Substitutions in a minibinder against the chi subunit of DNA polymerase III

The target is the chi subunit of DNA polymerase III from Gammaproteobacteria.

Target sequence: MTRVDFYILADADPGQRDHYTCRLVEKAWRRGLRIFIHCADEADAAQLDERLWTFRDRAFLPHERSPGSDDTAVVLGSGDQPPATFDLLVNRAPEPPLFFSQFERVAEVVNQDPAVRDPGRRRFAFYRDRGYSLHHHRIEEAAA

Starting binder: DEDEDDEDEEDDEEFLFLYFIQALYDEYLEQRKNGDDEKAEEALEELMEFLEEYLEYREELEEQ

Predicted starting complex, target first:
Amino acid sequence: MTRVDFYILADADPGQRDHYTCRLVEKAWRRGLRIFIHCADEADAAQLDERLWTFRDRAFLPHERSPGSDDTAVVLGSGDQPPATFDLLVNRAPEPPLFFSQFERVAEVVNQDPAVRDPGRRRFAFYRDRGYSLHHHRIEEAAA
Amino acid sequence: DEDEDDEDEEDDEEFLFLYFIQALYDEYLEQRKNGDDEKAEEALEELMEFLEEYLEYREELEEQ
């Protein structure tokens, strides 16, 4: 059954949220997971795509825009087409994608900006009402 | 079978409930301070609905 993890950031900075998202994806990728990033729209996908190349000095994180090849471990998309055989869904859309339950895990990165936090609350209620396993991670302000 | 991800307990649901309840209350206070009565009323309505869900969750825990 799908497990949902909420990562709660201490600030309201969209740049820090994007940065943390990239670090989360990199960590999962290094563990051998296949990650699908469900972006809010094409602009969000394009921005995060560029951030994944540049978020660290020597970031090397192979990734593709959807529809990526089946060989790529990190794929970004904003449509309704789910990737085949992925392990982790990173959701950036206001609503969960209809295919979220095909993943072993869903990651929700929220911060203190009401525009991010309020939709995140609604997604929490959505997952809770359906009986999914819920976890939280309180992320202290990054130590730089 | 190690519990690398095992902070999962009903405590995690309770933390998230209380976190979001606090967030709605903070939004209500902020909108009141800004003089936006319509947004403050909306936040209060959402807060009351979410509290009702929390009370249902608490009742389920006590039945276990």
């Amino acid at each position: 059954m799908t497990r949902v993890d909420f990562y709660i950031l201490a600030d309201a900075d969209p740049g820090q949220r994007d940065h943390y998202t990239c670090r989360l994806v990199e960590k999962a990728w290094r563990r051998g997971l296949r990650i699908f990033i469900h972006c809010a729209d094409e602009a969000d996908a394009a921005q995060l795509d560029e951030r994944l190349w540049t978020f660290r000095d020597r970031a090397f994180l192979p990734h593709e825009r959807s529809p990526g090849s089946d060989d790529t471990a990190v794929v970004l998309g904003s449509g309704d087409q789910p990737p085949a055989t992925f392990d982790l869904l990173v959701n950036r859309a206001p609503e969960p994608p209809l295919f979220f339950s095909q993943f072993e895990r869903v990651a929700e990165v929220v911060n203190q900006d009401p525009a991010v936090r309020d939709p995140g609350r609604r997604r929490f209620a959505f997952y809770r009402d359906r009986g999914y396993s819920l976890h939280h991670h309180r992320i202290e302000e990054a130590a730089a | 079978d190690e519990d690398e991800d095992d902070e999962d307990e009903e405590d995690d649901e309770e933390f998230l409930f209380l976190y979001f309840i606090q967030a709605l209350y903070d939004e209500y206070l902020e909108q009141r301070k800004n003089g936006d009565d319509e947004k403050a009323e909306e936040a209060l309505e959402e807060l009351m609905e979410f509290l009702e869900e929390y009370l249902e969750y608490r009742e389920e825990l006590e039945e276990q």

All structures and outcomes here are computed, with binding judged from models of the complex rather than measured.

What happens when the first candidate changes the binder's Asp12 to Ser and Gln31 to Phe? Asp12 lies against target His135 and hydrogen-bonds to His136, while Gln31 makes no lasting contact.

Prediction: This is a far better predicted binder and becomes the parent, the design that subsequent substitutions build on. Ser12 rests on both histidines and adds a hydrogen bond to the His136 backbone, and binder Glu27 gains a salt bridge to target Arg117. Phe31 stays off the interface, so the compact serine is the likelier cause, though it is not tested alone.

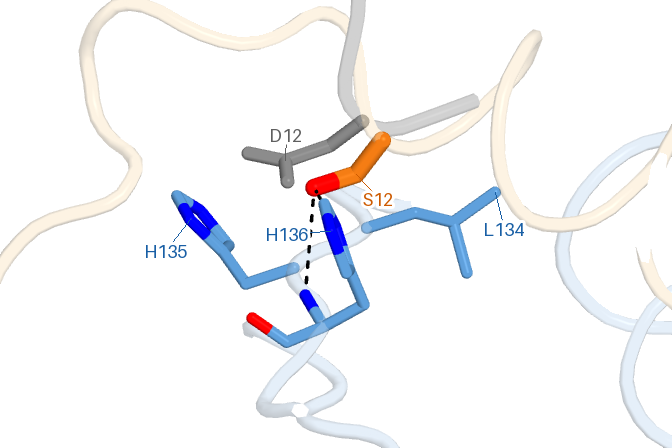
Asp12 to Ser beside target Leu134, His135 and His136, with the old side chain gray, the new one orange and target residues blue. In every panel, a dashed line is a polar contact in that particular model; only those that persist from model to model count as bonds in the text.

How does the binder respond to Phe20 to Gln with Glu27 to Tyr? In the first helix, Phe20 sits among target Arg117, Gly120, Arg121 and Phe124, and Glu27 pairs with Arg117 near the acidic Asp118.

Prediction: The candidate is a far poorer predicted binder, with no reliable placement on the target. Polar glutamine probably cannot replace a ring nestled against phenylalanine and arginine, and tyrosine cannot form the salt bridge.

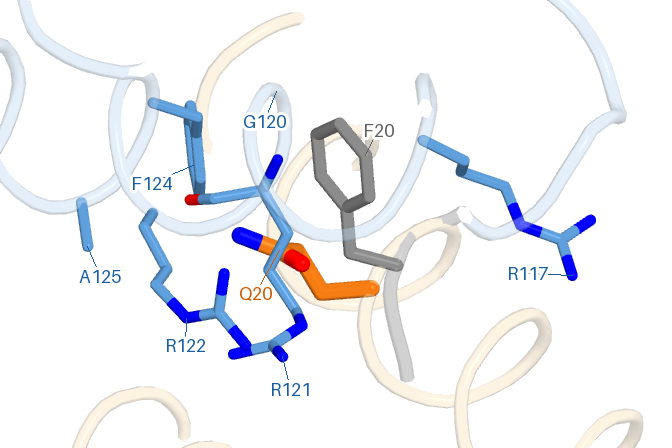
Phe20 to Gln, overlaid on the parent's pose, with target Arg117, Gly120, Arg121 and Phe124.

What about Tyr19 to Lys and Glu27 to Asp? Binder Tyr19 contacts target Ile8, Gln112 and Arg117 and hydrogen-bonds to Gln112. Glu27 also reaches Arg117.

Prediction: Again the result is a far poorer predicted binder whose position is uncertain. Lysine would bring positive charge toward Arg117 in place of a ring, and the shorter aspartate may not reach its partner.

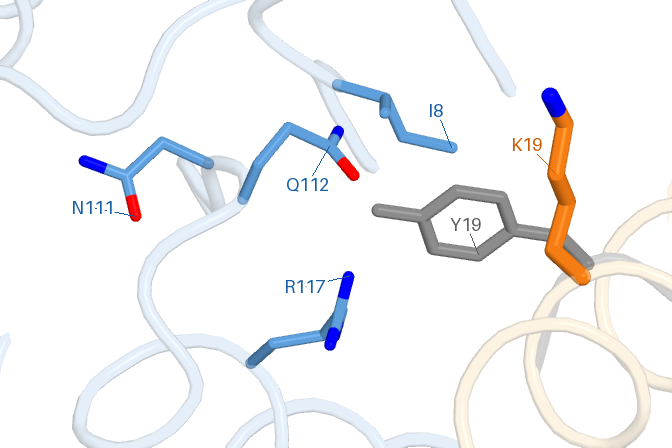
Tyr19 to Lys, overlaid on the parent's pose, with target Ile8, Gln112 and Arg117.

Suppose the binder takes Phe15 to Tyr and Glu27 to Arg. Phe15 lies on target Ile8, His136 and Arg138, and Glu27 sits between Arg117 and Asp118. What follows?

Prediction: The pair gives a poorer predicted binder. Tyr15 keeps the same neighbours, but Arg27 only grazes target Pro114 and Asp118. Losing the salt bridge and placing a positive charge near Arg117 is the likely cost.

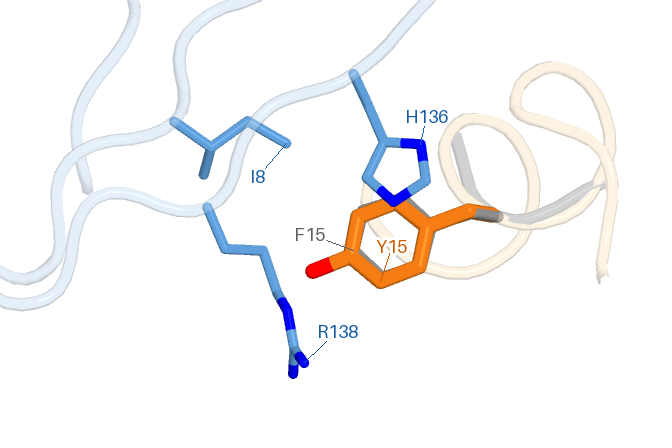
Phe15 to Tyr with target Ile8, His136 and Arg138.

In the binder's second helix, what do Glu46 to Phe and Phe50 to Gly do? Glu46 forms a salt bridge with target Arg121, and Phe50 covers Arg121 and Phe124.

Prediction: They make a far poorer predicted binder. Phe46 leans on Arg121 without balancing its charge, and Gly50 loses touch with the target. Removing the ring at 50 probably leaves a gap, and glycine may also loosen the helix.

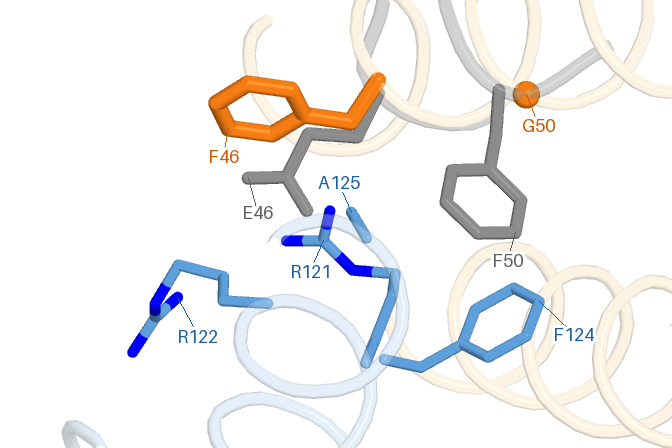
Glu46 to Phe and Phe50 to Gly with target Arg121, Arg122 and Phe124.

What if Phe15 to Tyr comes with Ala23 to Gly? Binder Phe15 touches target Ile8, His136 and Arg138, while Ala23 presses against Arg117.

Prediction: This candidate is a better predicted binder, and both substitutions enter the parent. Tyr15 stays on Ile8 and His136, and the Gly23 backbone hydrogen-bonds to Arg117. Binder Tyr19 now reaches target Val110 and trades its hydrogen bond with Gln112 for one with the Asn111 backbone. Dropping the methyl group may let the helix settle closer. The result also points to Arg27 as the problem in the earlier Tyr15 candidate.

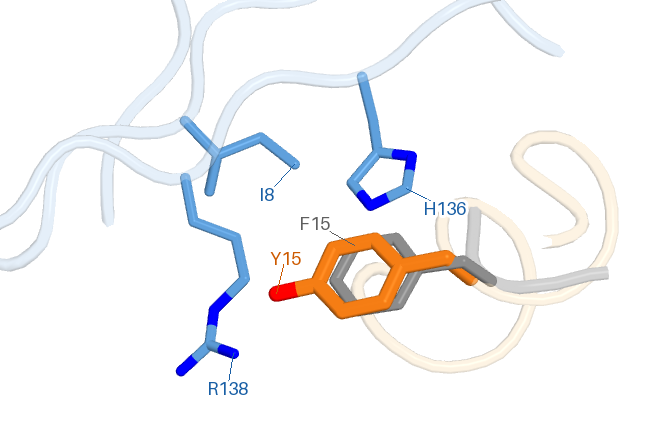
Phe15 to Tyr with target Ile8, His136 and Arg138.

How do Leu16 to Ile and Phe20 to Ile fare? Binder Leu16 fits among target Phe6, Phe124 and His136, next to Phe20 on the helix carrying Arg117 and Arg121.

Prediction: A far poorer predicted binder results, and the model cannot place it with confidence. Both positions remain hydrophobic, so shape probably matters. Isoleucine branches close to the backbone and has no flat face to offer.

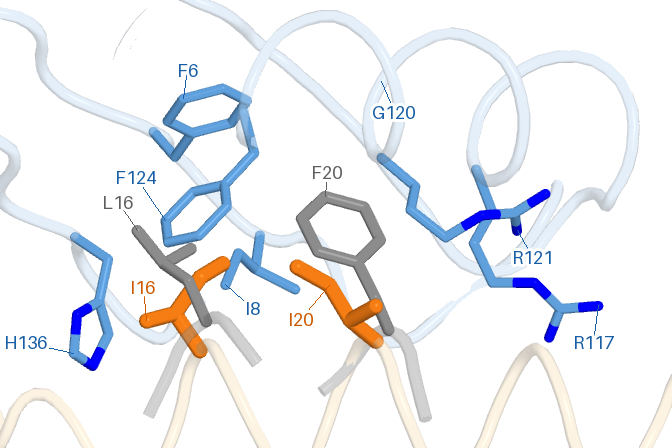
Leu16 to Ile and Phe20 to Ile with target Phe6, Arg117, Arg121, Phe124 and His136.

What comes of Tyr19 to Asp with Leu51 to Thr? Binder Tyr19 spans target Ile8, Val110 and Arg117 and bonds to the Asn111 backbone. Leu51 has no regular target partner.

Prediction: This is a far poorer predicted binder, lacking a dependable pose. A short, charged side chain seems ill suited to Ile8 and Val110, even with an arginine nearby. Thr51 may also disturb the binder's fold.

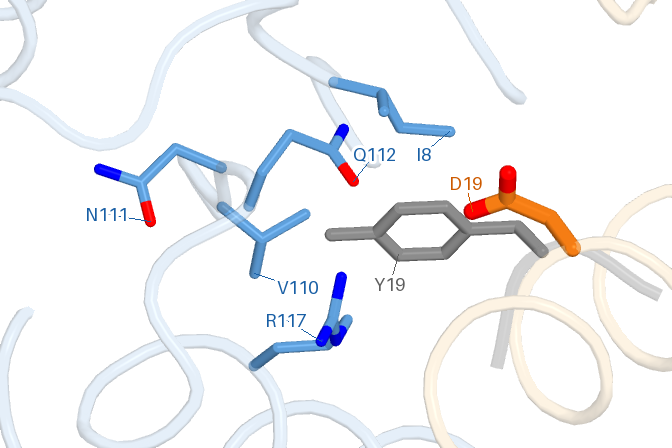
Tyr19 to Asp, overlaid on the parent's pose, with target Ile8, Val110, Asn111 and Arg117.

Where do Gly23 to Asp and Glu46 to Ala lead? The binder's Gly23 backbone bonds to target Arg117, and Glu46 pairs with Arg121.

Prediction: They yield a far poorer predicted binder. Asp23 forms a salt bridge with Arg117 but sits near the like-charged Asp118, and binder Tyr19 loses Val110 and Asn111. Ala46 gives up the link to Arg121, so either substitution could be responsible.

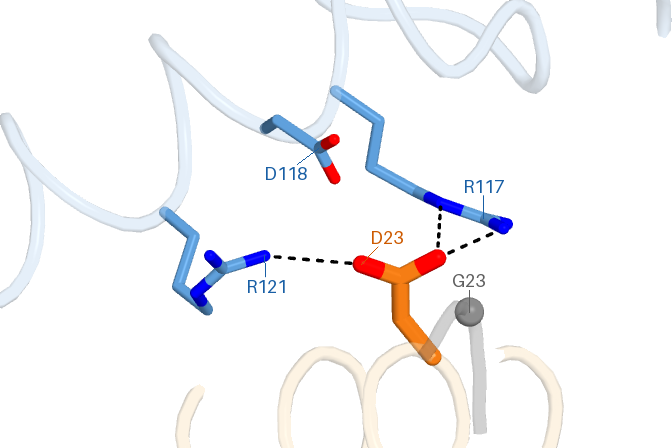
Gly23 to Asp with target Arg117, Asp118 and Arg121.

And what of Tyr15 to Trp together with Gly23 to Asp? Binder Tyr15 rests on target Ile8 and His136, and Gly23 adjoins Arg117.

Prediction: This too is a far poorer predicted binder, although Trp15 adds contact with target Arg138 and Asp23 pairs with both Arg117 and Arg121. Asp23 is again near Asp118, and Tyr19 shifts as before. The repeated pattern suggests that crowding and repulsion at 23 outweigh the salt bridges.

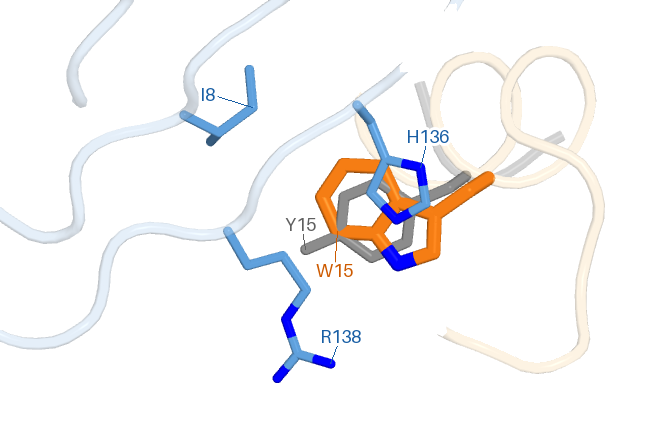
Tyr15 to Trp with target Ile8, His136 and Arg138.

What is the effect of Asp3 to Glu and Tyr19 to Trp? Binder Asp3 is in a loop with no persistent target contact, while Tyr19 touches target Ile8, Val110, Asn111 and Arg117.

Prediction: Computed binding is about the same, and the parent stays. Trp19 covers those residues and Gln112 without the hydrogen bond, and Glu3 remains free. A broad ring at 19 appears to matter more than the hydroxyl.

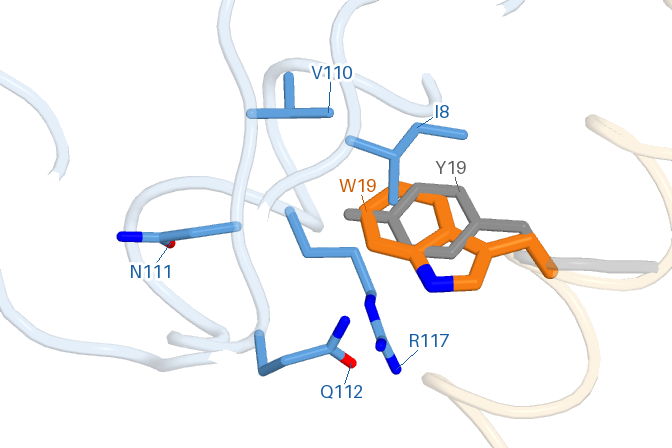
Tyr19 to Trp with target Ile8, Val110, Asn111, Gln112 and Arg117.

How do Glu13 to Thr and Tyr57 to Phe play out? Binder Glu13 lies along target Arg128 in a salt bridge, and Tyr57 just brushes the same arginine.

Prediction: The candidate is a better predicted binder and takes over as parent. Thr13 lightly meets target Phe124, Arg128 and Leu134, Phe57 still skims Arg128, and binder Glu9 gains a hydrogen bond to target Ser133. These modest contacts do not clearly explain the gain, but the salt bridge appears dispensable.

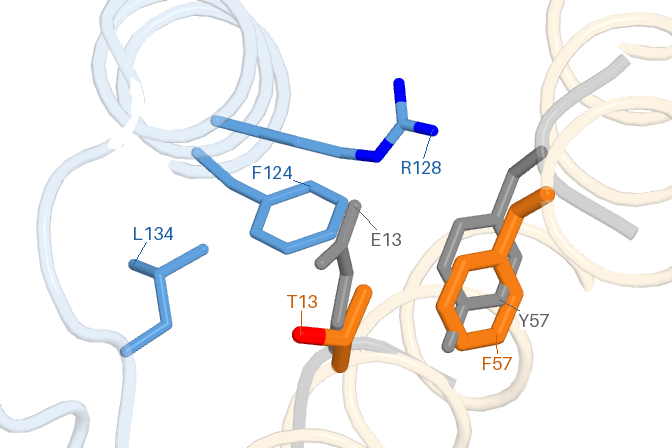
Glu13 to Thr and Tyr57 to Phe with target Phe124, Arg128 and Leu134.

What happens with Ser12 to Val and Tyr19 to Gln? Binder Ser12 hydrogen-bonds to target His136, and Tyr19 lies across Ile8, Val110 and Arg117.

Prediction: The outcome is a far poorer predicted binder with no convincing docked position. Valine has no hydroxyl and glutamine has no ring, so two anchors are probably weakened at once.

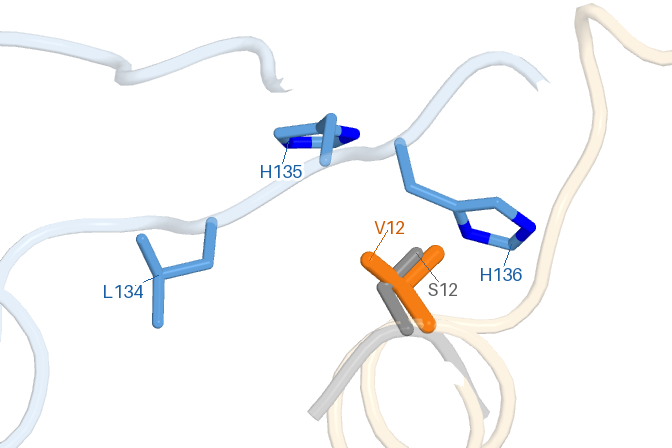
Ser12 to Val with target Leu134, His135 and His136.

How about Tyr19 to Val with Glu27 to Tyr? Both of these binder residues contact target Arg117, with Tyr19 also on Ile8 and Val110, and Glu27 on Pro114.

Prediction: This makes a far poorer predicted binder. Val19 scarcely reaches Ile8, and Tyr27 keeps Pro114 without the salt bridge. Valine seems too small for the site, and neither new side chain holds Arg117.

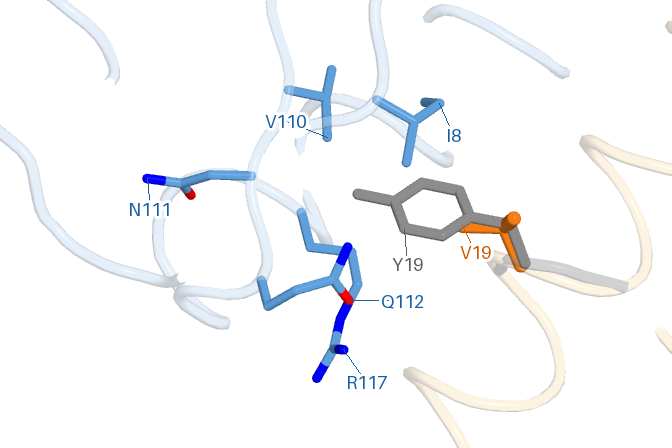
Tyr19 to Val with target Ile8, Val110, Asn111 and Arg117.

What do Glu9 to Val and Glu46 to Asp bring? Binder Glu9 hydrogen-bonds to target Ser133, and Glu46 pairs with Arg121.

Prediction: Modelled binding is essentially unchanged, so the parent is kept. Val9 rests against Ser133 and His135, perhaps offsetting the lost hydrogen bond, and Asp46 preserves the salt bridge.

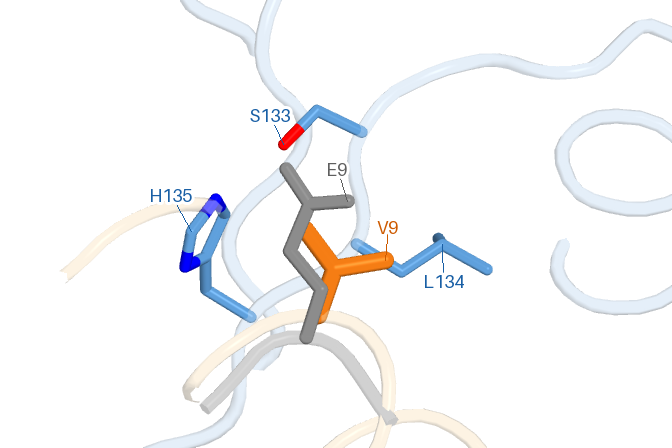
Glu9 to Val with target Ser133, Leu134 and His135.

What follows from Glu9 to Met and Phe50 to Tyr? Binder Glu9 meets target Ser133, while Phe50 sits on Arg121 and Phe124.

Prediction: The candidate is a poorer predicted binder. Met9 loses the contact that both glutamate and valine make. Tyr50 keeps its neighbours, though its hydroxyl may be awkward to accommodate, and the two effects cannot be separated.

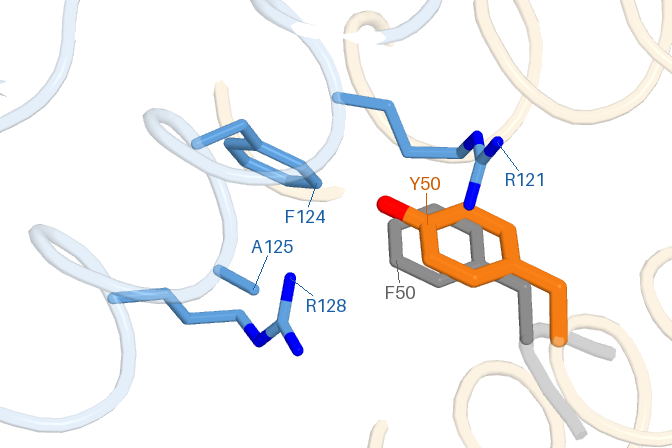
Phe50 to Tyr with target Arg121, Phe124, Ala125 and Arg128.

The best design overall carries Asp12 to Ser, Glu13 to Thr, Phe15 to Tyr, Ala23 to Gly, Gln31 to Phe and Tyr57 to Phe. It is a far better predicted binder than the start, with a confidently modelled interface.

Final binder: DEDEDDEDEEDSTEYLFLYFIQGLYDEYLEFRKNGDDEKAEEALEELMEFLEEYLEFREELEEQ

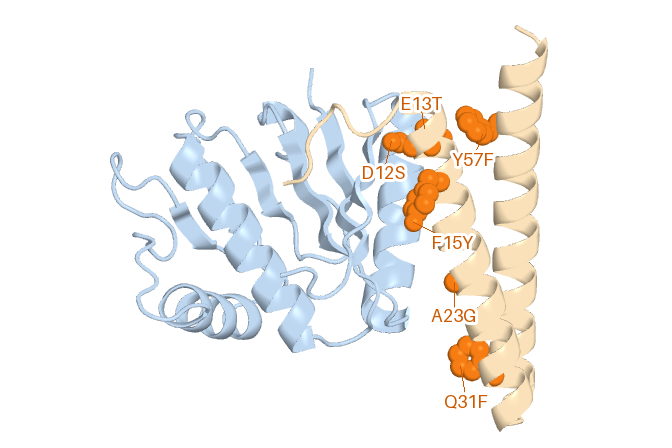
The whole final complex, with the target pale blue, the binder pale orange and side chains that differ from the start as orange spheres.

Since substitutions come in pairs, lessons about single positions are inferences. The predictions favor a hydrophobic centre in which binder Leu16, Phe17, Phe20 and Phe50 gather around target Phe124, with aromatic rings at 15 and 19 over target Ile8. At 19, tyrosine or tryptophan serves. They also favor small residues where the chains come close, with serine at 12 bonding to target His136 and glycine at 23 beside Arg117. At the rim, they favor glutamate at 27 for target Arg117 and either acidic residue at 46 for Arg121.

The predictions weigh against replacing the rings at 19, 20 or 50 with non-aromatic side chains, and against arginine at 27. They also disfavor aspartate at 23, where new salt bridges come with a neighbouring negative charge on target Asp118.